Substitutions in a minibinder against a laminin G-like domain of CELSR3

A binder at this site has to cover exposed aromatic and aliphatic side chains while accommodating the charged groups and backbone that lie among them. The surface is formed by strands and loops of a laminin G-like domain of human cadherin EGF LAG seven-pass G-type receptor 3 (CELSR3), and the binder is a helical protein of 69 residues. All structures described here are computed, and every gain, loss or lack of effect is likewise an estimate rather than a measurement.

Target sequence: PHHFRGNGTLSWNFGSDMAVSVPWYLGLAFRTRATQGVLMQVQAGPHSTLLCQLDRGLLSVTVTRGSGRASHLLLDQVTVSDGRWHDLRLELQEEPGGRRGHHVLMVSLDFSLFQDTMAVGSELQGLKVKQLHVGGLPPGSAEEAPQGLVGCIQGVWLGSTPSGSPALLPPSHRVNAEPGC

Starting binder: MKLSKKQRKRLNKSFAEQALIALTNDPEFNVLVTRDLFEELGMDIFDVIDEALKDYPPEDAEAVKKLFQ

Predicted complex (target, then binder):
Amino acid sequence: PHHFRGNGTLSWNFGSDMAVSVPWYLGLAFRTRATQGVLMQVQAGPHSTLLCQLDRGLLSVTVTRGSGRASHLLLDQVTVSDGRWHDLRLELQEEPGGRRGHHVLMVSLDFSLFQDTMAVGSELQGLKVKQLHVGGLPPGSAEEAPQGLVGCIQGVWLGSTPSGSPALLPPSHRVNAEPGC
Amino acid sequence: MKLSKKQRKRLNKSFAEQALIALTNDPEFNVLVTRDLFEELGMDIFDVIDEALKDYPPEDAEAVKKLFQ
Repeated sequence: PHHFRGNGTLSWNFGSDMAVSVPWYLGLAFRTRATQGVLMQVQAGPHSTLLCQLDRGLLSVTVTRGSGRASHLLLDQVTVSDGRWHDLRLELQEEPGGRRGHHVLMVSLDFSLFQDTMAVGSELQGLKVKQLHVGGLPPGSAEEAPQGLVGCIQGVWLGSTPSGSPALLPPSHRVNAEPGC
Repeated sequence: MKLSKKQRKRLNKSFAEQALIALTNDPEFNVLVTRDLFEELGMDIFDVIDEALKDYPPEDAEAVKKLFQ
């Protein structure tokens, strides 16, 4: 696990070896009392992002596609800024009963006790995953960067199977994120 | 908290998948995170393991229980 104080980030750079697949899985566990904060961001292709963050103590997930379209989900079934550990899992799937190539993102919290889905269109399959950021976003020129997490994160994982292999390599960059919680 | 049948089925599947990953790979399956979650639900972790892994080889459930010992 790593402890974040609001200005920290763990980052992975994937080169050319990682692509979004369907199905595709991402996960982590977190603990916080803050009502705002970044959990993770995936950057894929030239212009696509997935951002998980806390908004007013609720889990918020936004997918921005290369076309500029955005999909947003607020998981309002449970407040997660309660100081206890929560397990987050994301799964990119084919839309059930939908048109081929149309995908949904399933957001699951606490071993799927709370879950919801949102449509994310067809643009993500096969995109090169460039970077993963956890706990915060790296410094940028934009003044409106999301608030970094004050809290703990562990168990960061992404892959093409739910039984997960291989595990992620250690992060390529660590800023103001201390081991332990 | 009282879980519906559907919630319990989803929980069992999700827990089994994550626990089995921990046995075969090096993701950080945190015993304390898992214990905290099930304690909040009023559920004994060893009962959860037995139920979630009932259709898997018995050695898998035994191995998962060792993570919590």

The first variant changes F to I at position 15, in helix 1, and is predicted to weaken binding. In the starting design, binder F15 rests against F111 in a target loop. The variant cannot be placed reliably on the target, so it is only an inference that a short, branched side chain meets this ring less well than another aromatic does.

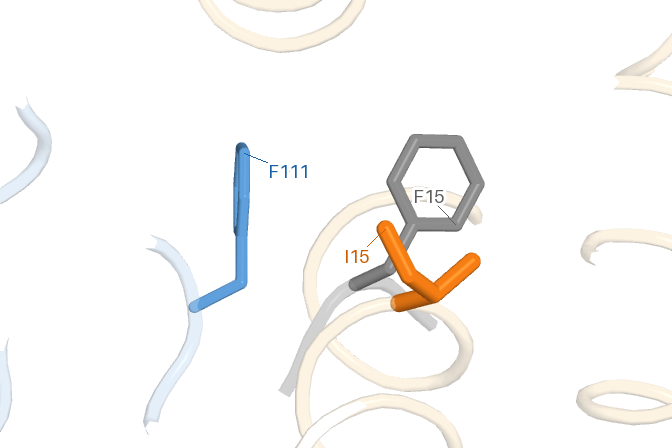
F to I at binder position 15 beside target F111, with the old side chain in gray, the new one in orange and the target in blue. The close-ups each come from a single predicted structure, whose polar contacts are dashed; the discussion ignores those that don't recur across predictions.

With R to H at position 10, also in helix 1, the modelled interaction gets weaker. The arginine hydrogen bonds to the backbone of target S112 and L113 and lies against S112 and Q115. Histidine probably lacks the reach to do the same, although the variant has no dependable bound structure to confirm this.

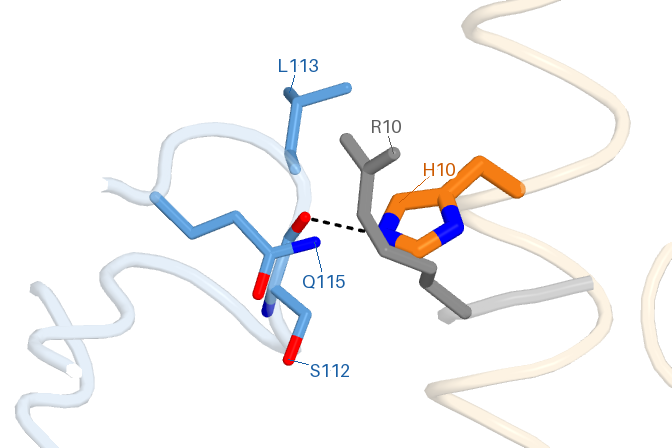
R to H at binder position 10, with target S112, L113 and Q115.

Combining R to T at position 10 with L to D at position 11 is expected to reduce affinity greatly. The arginine is again removed, and a carboxylate replaces a helix 1 leucine at the fringe of target F111 and L113. A charge beside those hydrophobic groups may be costly, but the binding geometry is uncertain and the two effects cannot be separated here. The starting design remains the running best.

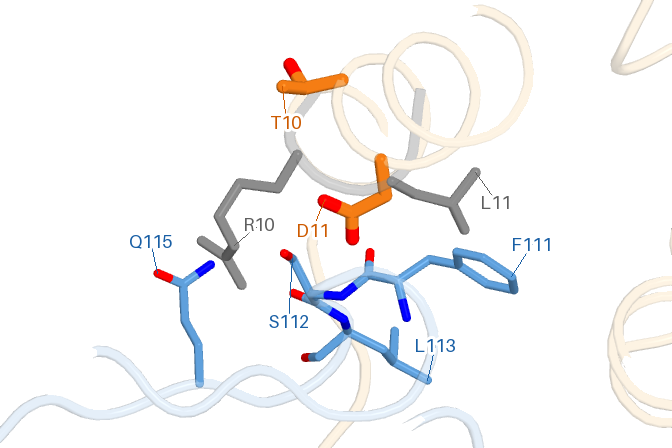
R to T at binder position 10 and L to D at position 11, with target F111, S112, L113 and Q115.

Pairing L to I at position 3 with E to A at position 40 is predicted to strengthen binding. In the binder's N-terminal loop, I3 keeps the contact with target L113. In helix 2, A40 still touches target R84, while the salt bridge to that arginine passes from binder E40 to E39. Binder Q7 also gains a hydrogen bond to the backbone of target L113, and binder L11 settles against target F111. Neither substitution can be credited alone, and both are carried forward in the running best.

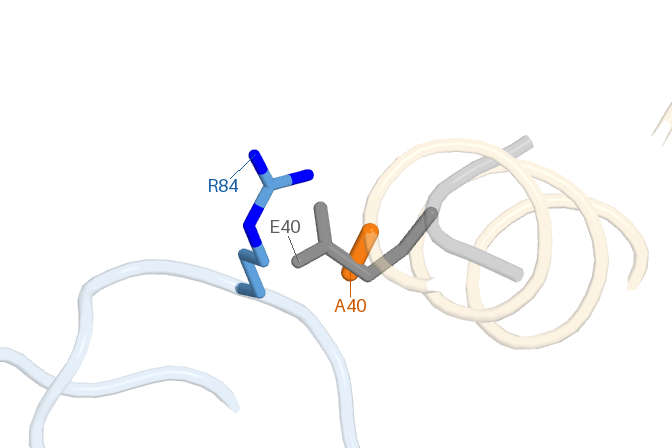
E to A at binder position 40, with target R84.

Changing I to V at position 21 and E to V at position 39 leaves predicted affinity about the same. V21, in helix 1, touches target S163 as the isoleucine does. V39 gives up the salt bridge with target R84, and some packing shifts elsewhere. The bridge therefore seems dispensable, unless the other changes offset its loss. Neither substitution is kept.

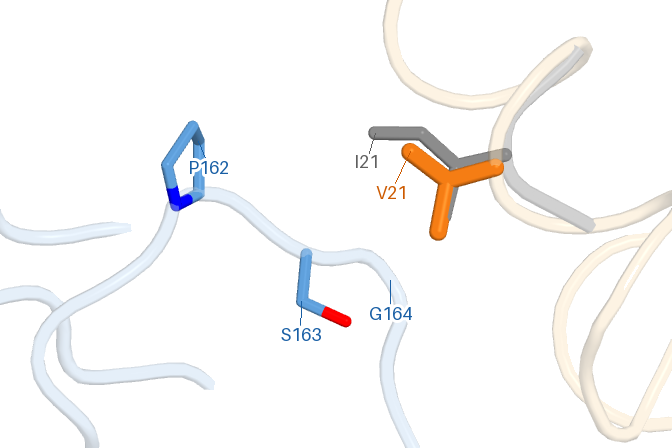
I to V at binder position 21, with target P162, S163 and G164.

The next variant carries F to I at position 15 and E to G at position 28, and its modelled interaction is weaker. I15 still reaches target F111, while position 28 in helix 2 goes from no lasting contact to grazing target R89. The result agrees with the earlier isoleucine variant, though glycine may also loosen the helix.

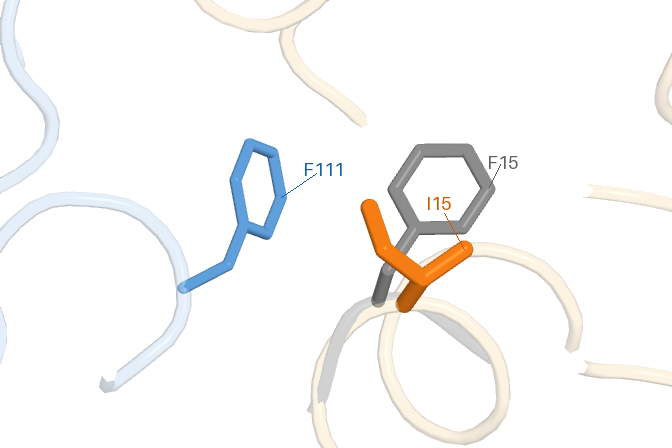
F to I at binder position 15, with target F111.

On its own, R to T at position 10 is predicted to weaken binding. Threonine still touches target S112 but loses Q115 and the hydrogen bonds to the loop backbone. Binder Q7 loses its backbone hydrogen bond too. Taken with the histidine result, this suggests that the position needs a long hydrogen bond donor.

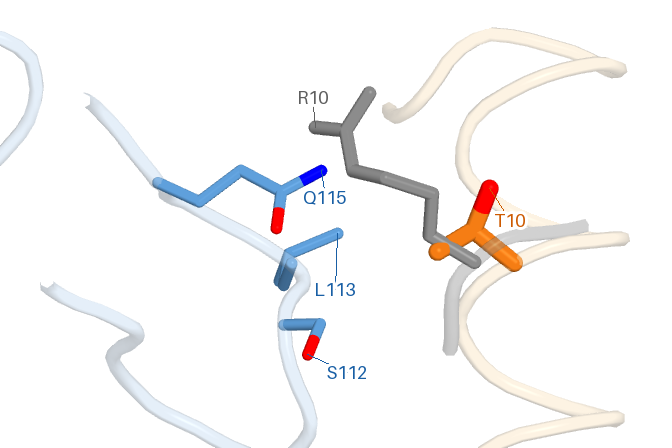
R to T at binder position 10, with target S112, L113 and Q115.

L to F at position 37, in helix 2, is expected to reduce affinity. The leucine sits against target D110 and F111, and the phenylalanine keeps these contacts while extending to L113. Other packing appears nearby, but binder Q7 loses its hydrogen bond, and binder L11 and L32 come away from target F111 and W85, respectively. The larger ring may shift the way both helices sit, so added contact need not mean a better fit.

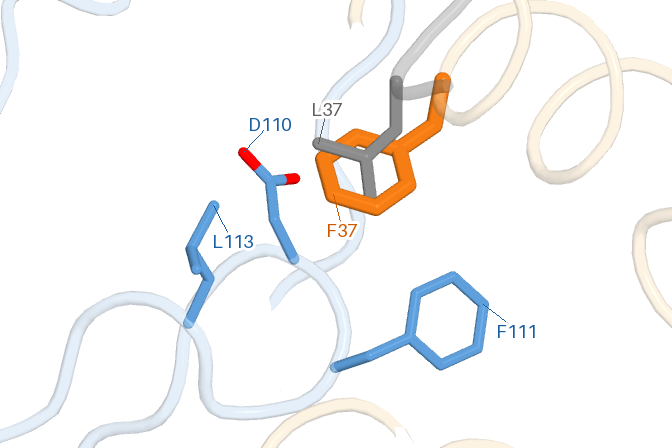
L to F at binder position 37, with target D110, F111 and L113.

After L to S at position 41, further along helix 2, the modelled interaction gets weaker. The leucine lies against target L113, whereas serine makes no lasting contact, and binder L11 also slips off target F111. A small polar group probably leaves this hydrophobic patch less well covered.

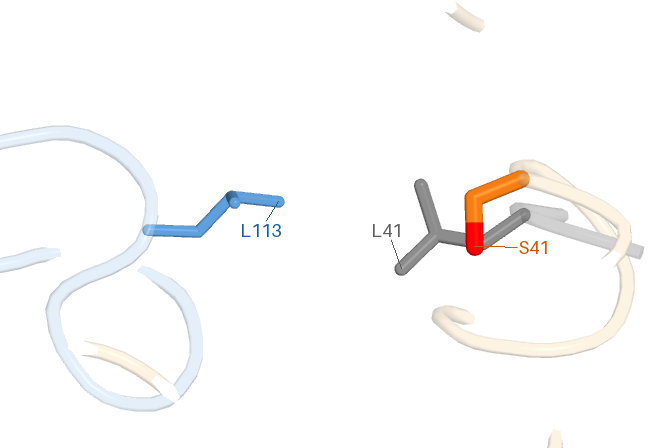
L to S at binder position 41, with target L113.

N to F at position 30, in helix 2, is expected to enhance affinity. In the running best, the asparagine only brushes target A29, W85 and Q154, whereas the new ring meets target F111. Binder F29 moves from F111 toward target A29 and W85, binder D26 gains a hydrogen bond to target Q154, and binder V33 leaves target H86 and D87. Position 30 appears well placed to cover F111 with an aromatic ring. This variant becomes the running best.

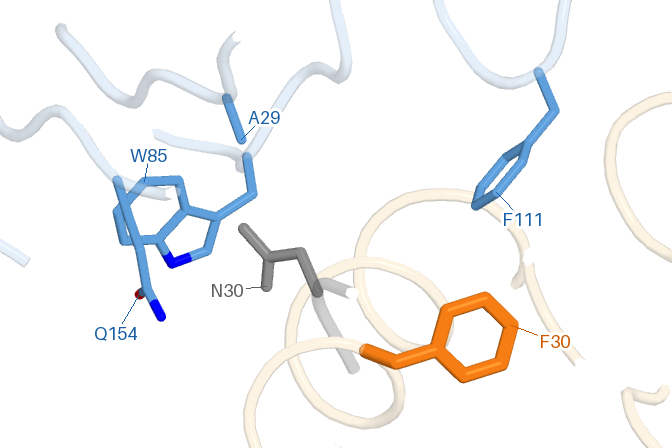
N to F at binder position 30, with target A29, W85, F111 and Q154.

Substituting Q to L at position 18, in helix 1, is predicted to weaken binding. The glutamine touches target F111 and R89 and hydrogen bonds to D87 and R89. Leucine retains only the F111 contact. An amide seems to suit this boundary between a ring and charged strand residues because it can serve both.

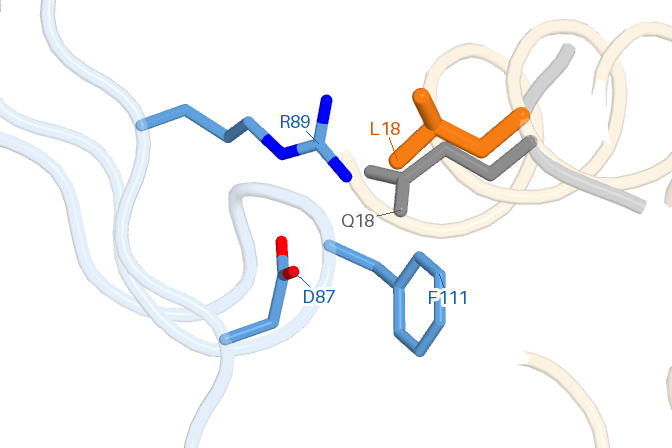
Q to L at binder position 18, with target D87, R89 and F111.

D to M at position 36, in helix 2, makes little difference to the modelled interaction. The aspartate touches target R84, bonds to it through the binder backbone, and hydrogen bonds to the backbone of target W85. Methionine simply lies against W85, and the salt bridge from binder E39 disappears. Nonpolar contact may compensate for the polar losses. The running best keeps D36.

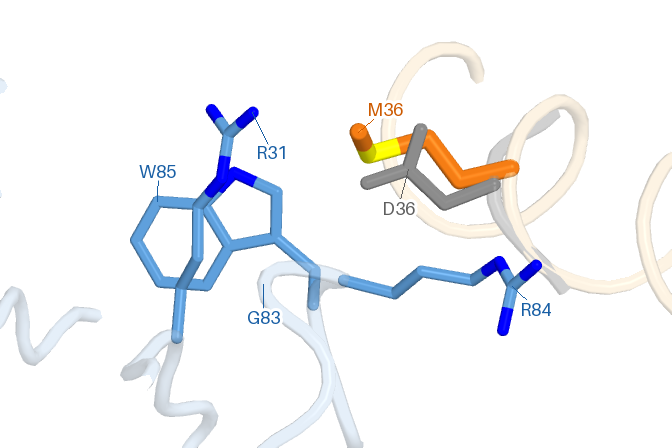
D to M at binder position 36, with target R31, G83, R84 and W85.

With F to K at position 29, in helix 2, the modelled interaction gets much stronger. The phenylalanine contacts target A29, W85 and Q154. Lysine keeps A29 and Q154, leaves W85, and reaches target G155, hydrogen bonding to its backbone. Binder V33 meanwhile moves from target W85 onto H86, D87 and F111. Lysine plausibly fits because its carbon chain can pack while its amine finds a polar partner. The substitution joins the running best.

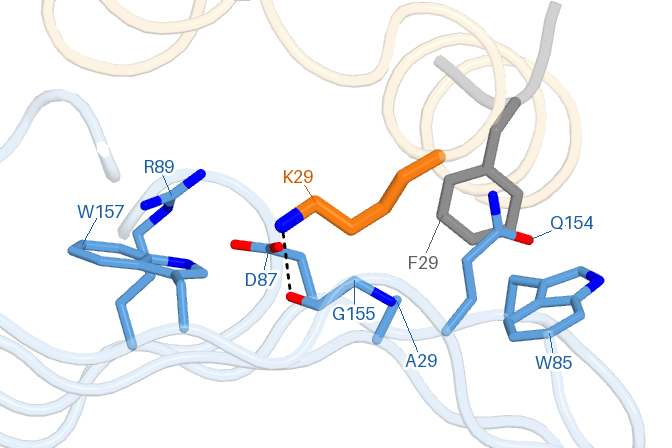
F to K at binder position 29, with target A29, W85, D87, R89, Q154, G155 and W157.

A to L at position 40 is expected to leave affinity essentially unchanged. Both side chains rest against target R84, and the extra bulk finds no new partner. Alanine stays.

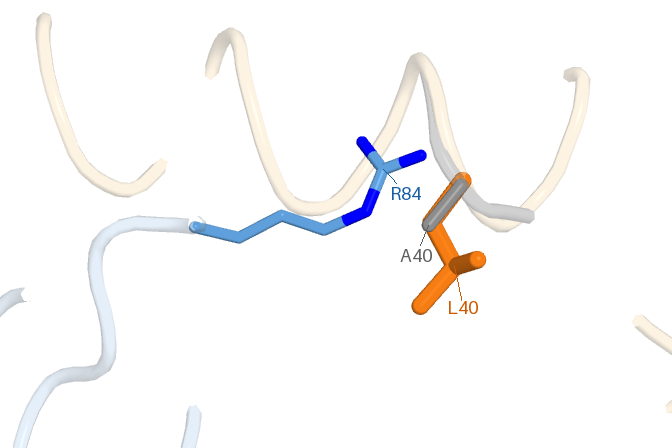
A to L at binder position 40, with target R84.

For L to A at position 32, in helix 2, predicted binding holds about level. Alanine still touches target W85. Binder K29 exchanges its contacts with target G155 for a salt bridge with target D87, and binder V33 loses target H86. The lysine may thus have alternative partners of similar value. L32 is retained.

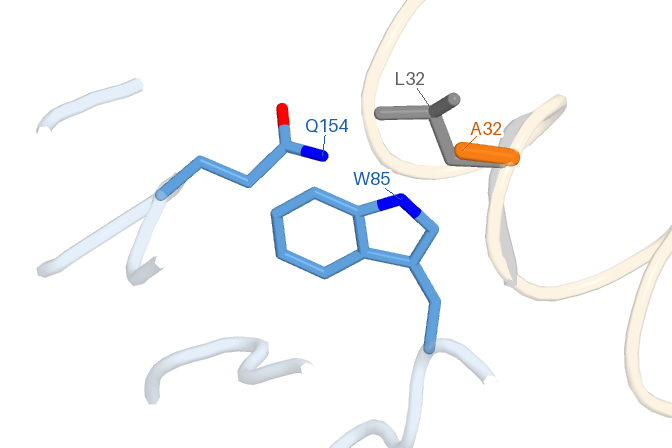
L to A at binder position 32, with target W85 and Q154.

The best design overall carries L to I at position 3, F to K at position 29, N to F at position 30 and E to A at position 40. It is predicted to bind far more strongly than the starting design, and its interface is modelled with confidence.

Final binder: MKISKKQRKRLNKSFAEQALIALTNDPEKFVLVTRDLFEALGMDIFDVIDEALKDYPPEDAEAVKKLFQ

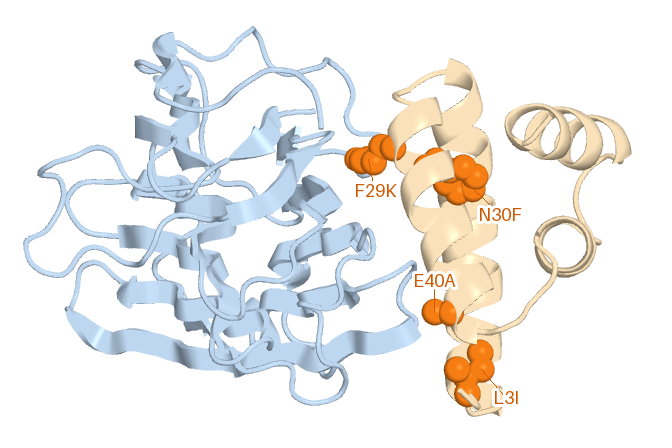
The final complex, with the target in pale blue, the binder in pale orange and the side chains that differ from the start as orange spheres.

The predictions favor a binder that surrounds target F111 from both helices, with aromatic rings at binder positions 15 and 30 and leucine at 37. Leucine is also preferred to serine at 41, although its contact with target L113 is absent from the final model. Around this hydrophobic center they favor polar side chains with reach: arginine at 10 for the backbone of target S112 and L113, lysine at 29 near target G155 and D87, and glutamine at 18 beside target R89, though the glutamine's hydrogen bonds do not persist in the final model. Binder positions 32, 36 and 40, facing target R84 and W85, tolerate the substitutions tried, as do 21 and 39 when changed together. The predictions argue against shortening the side chain at 10, removing the ring at 15, making 18 nonpolar, enlarging 37 and, less certainly, placing a negative charge at 11.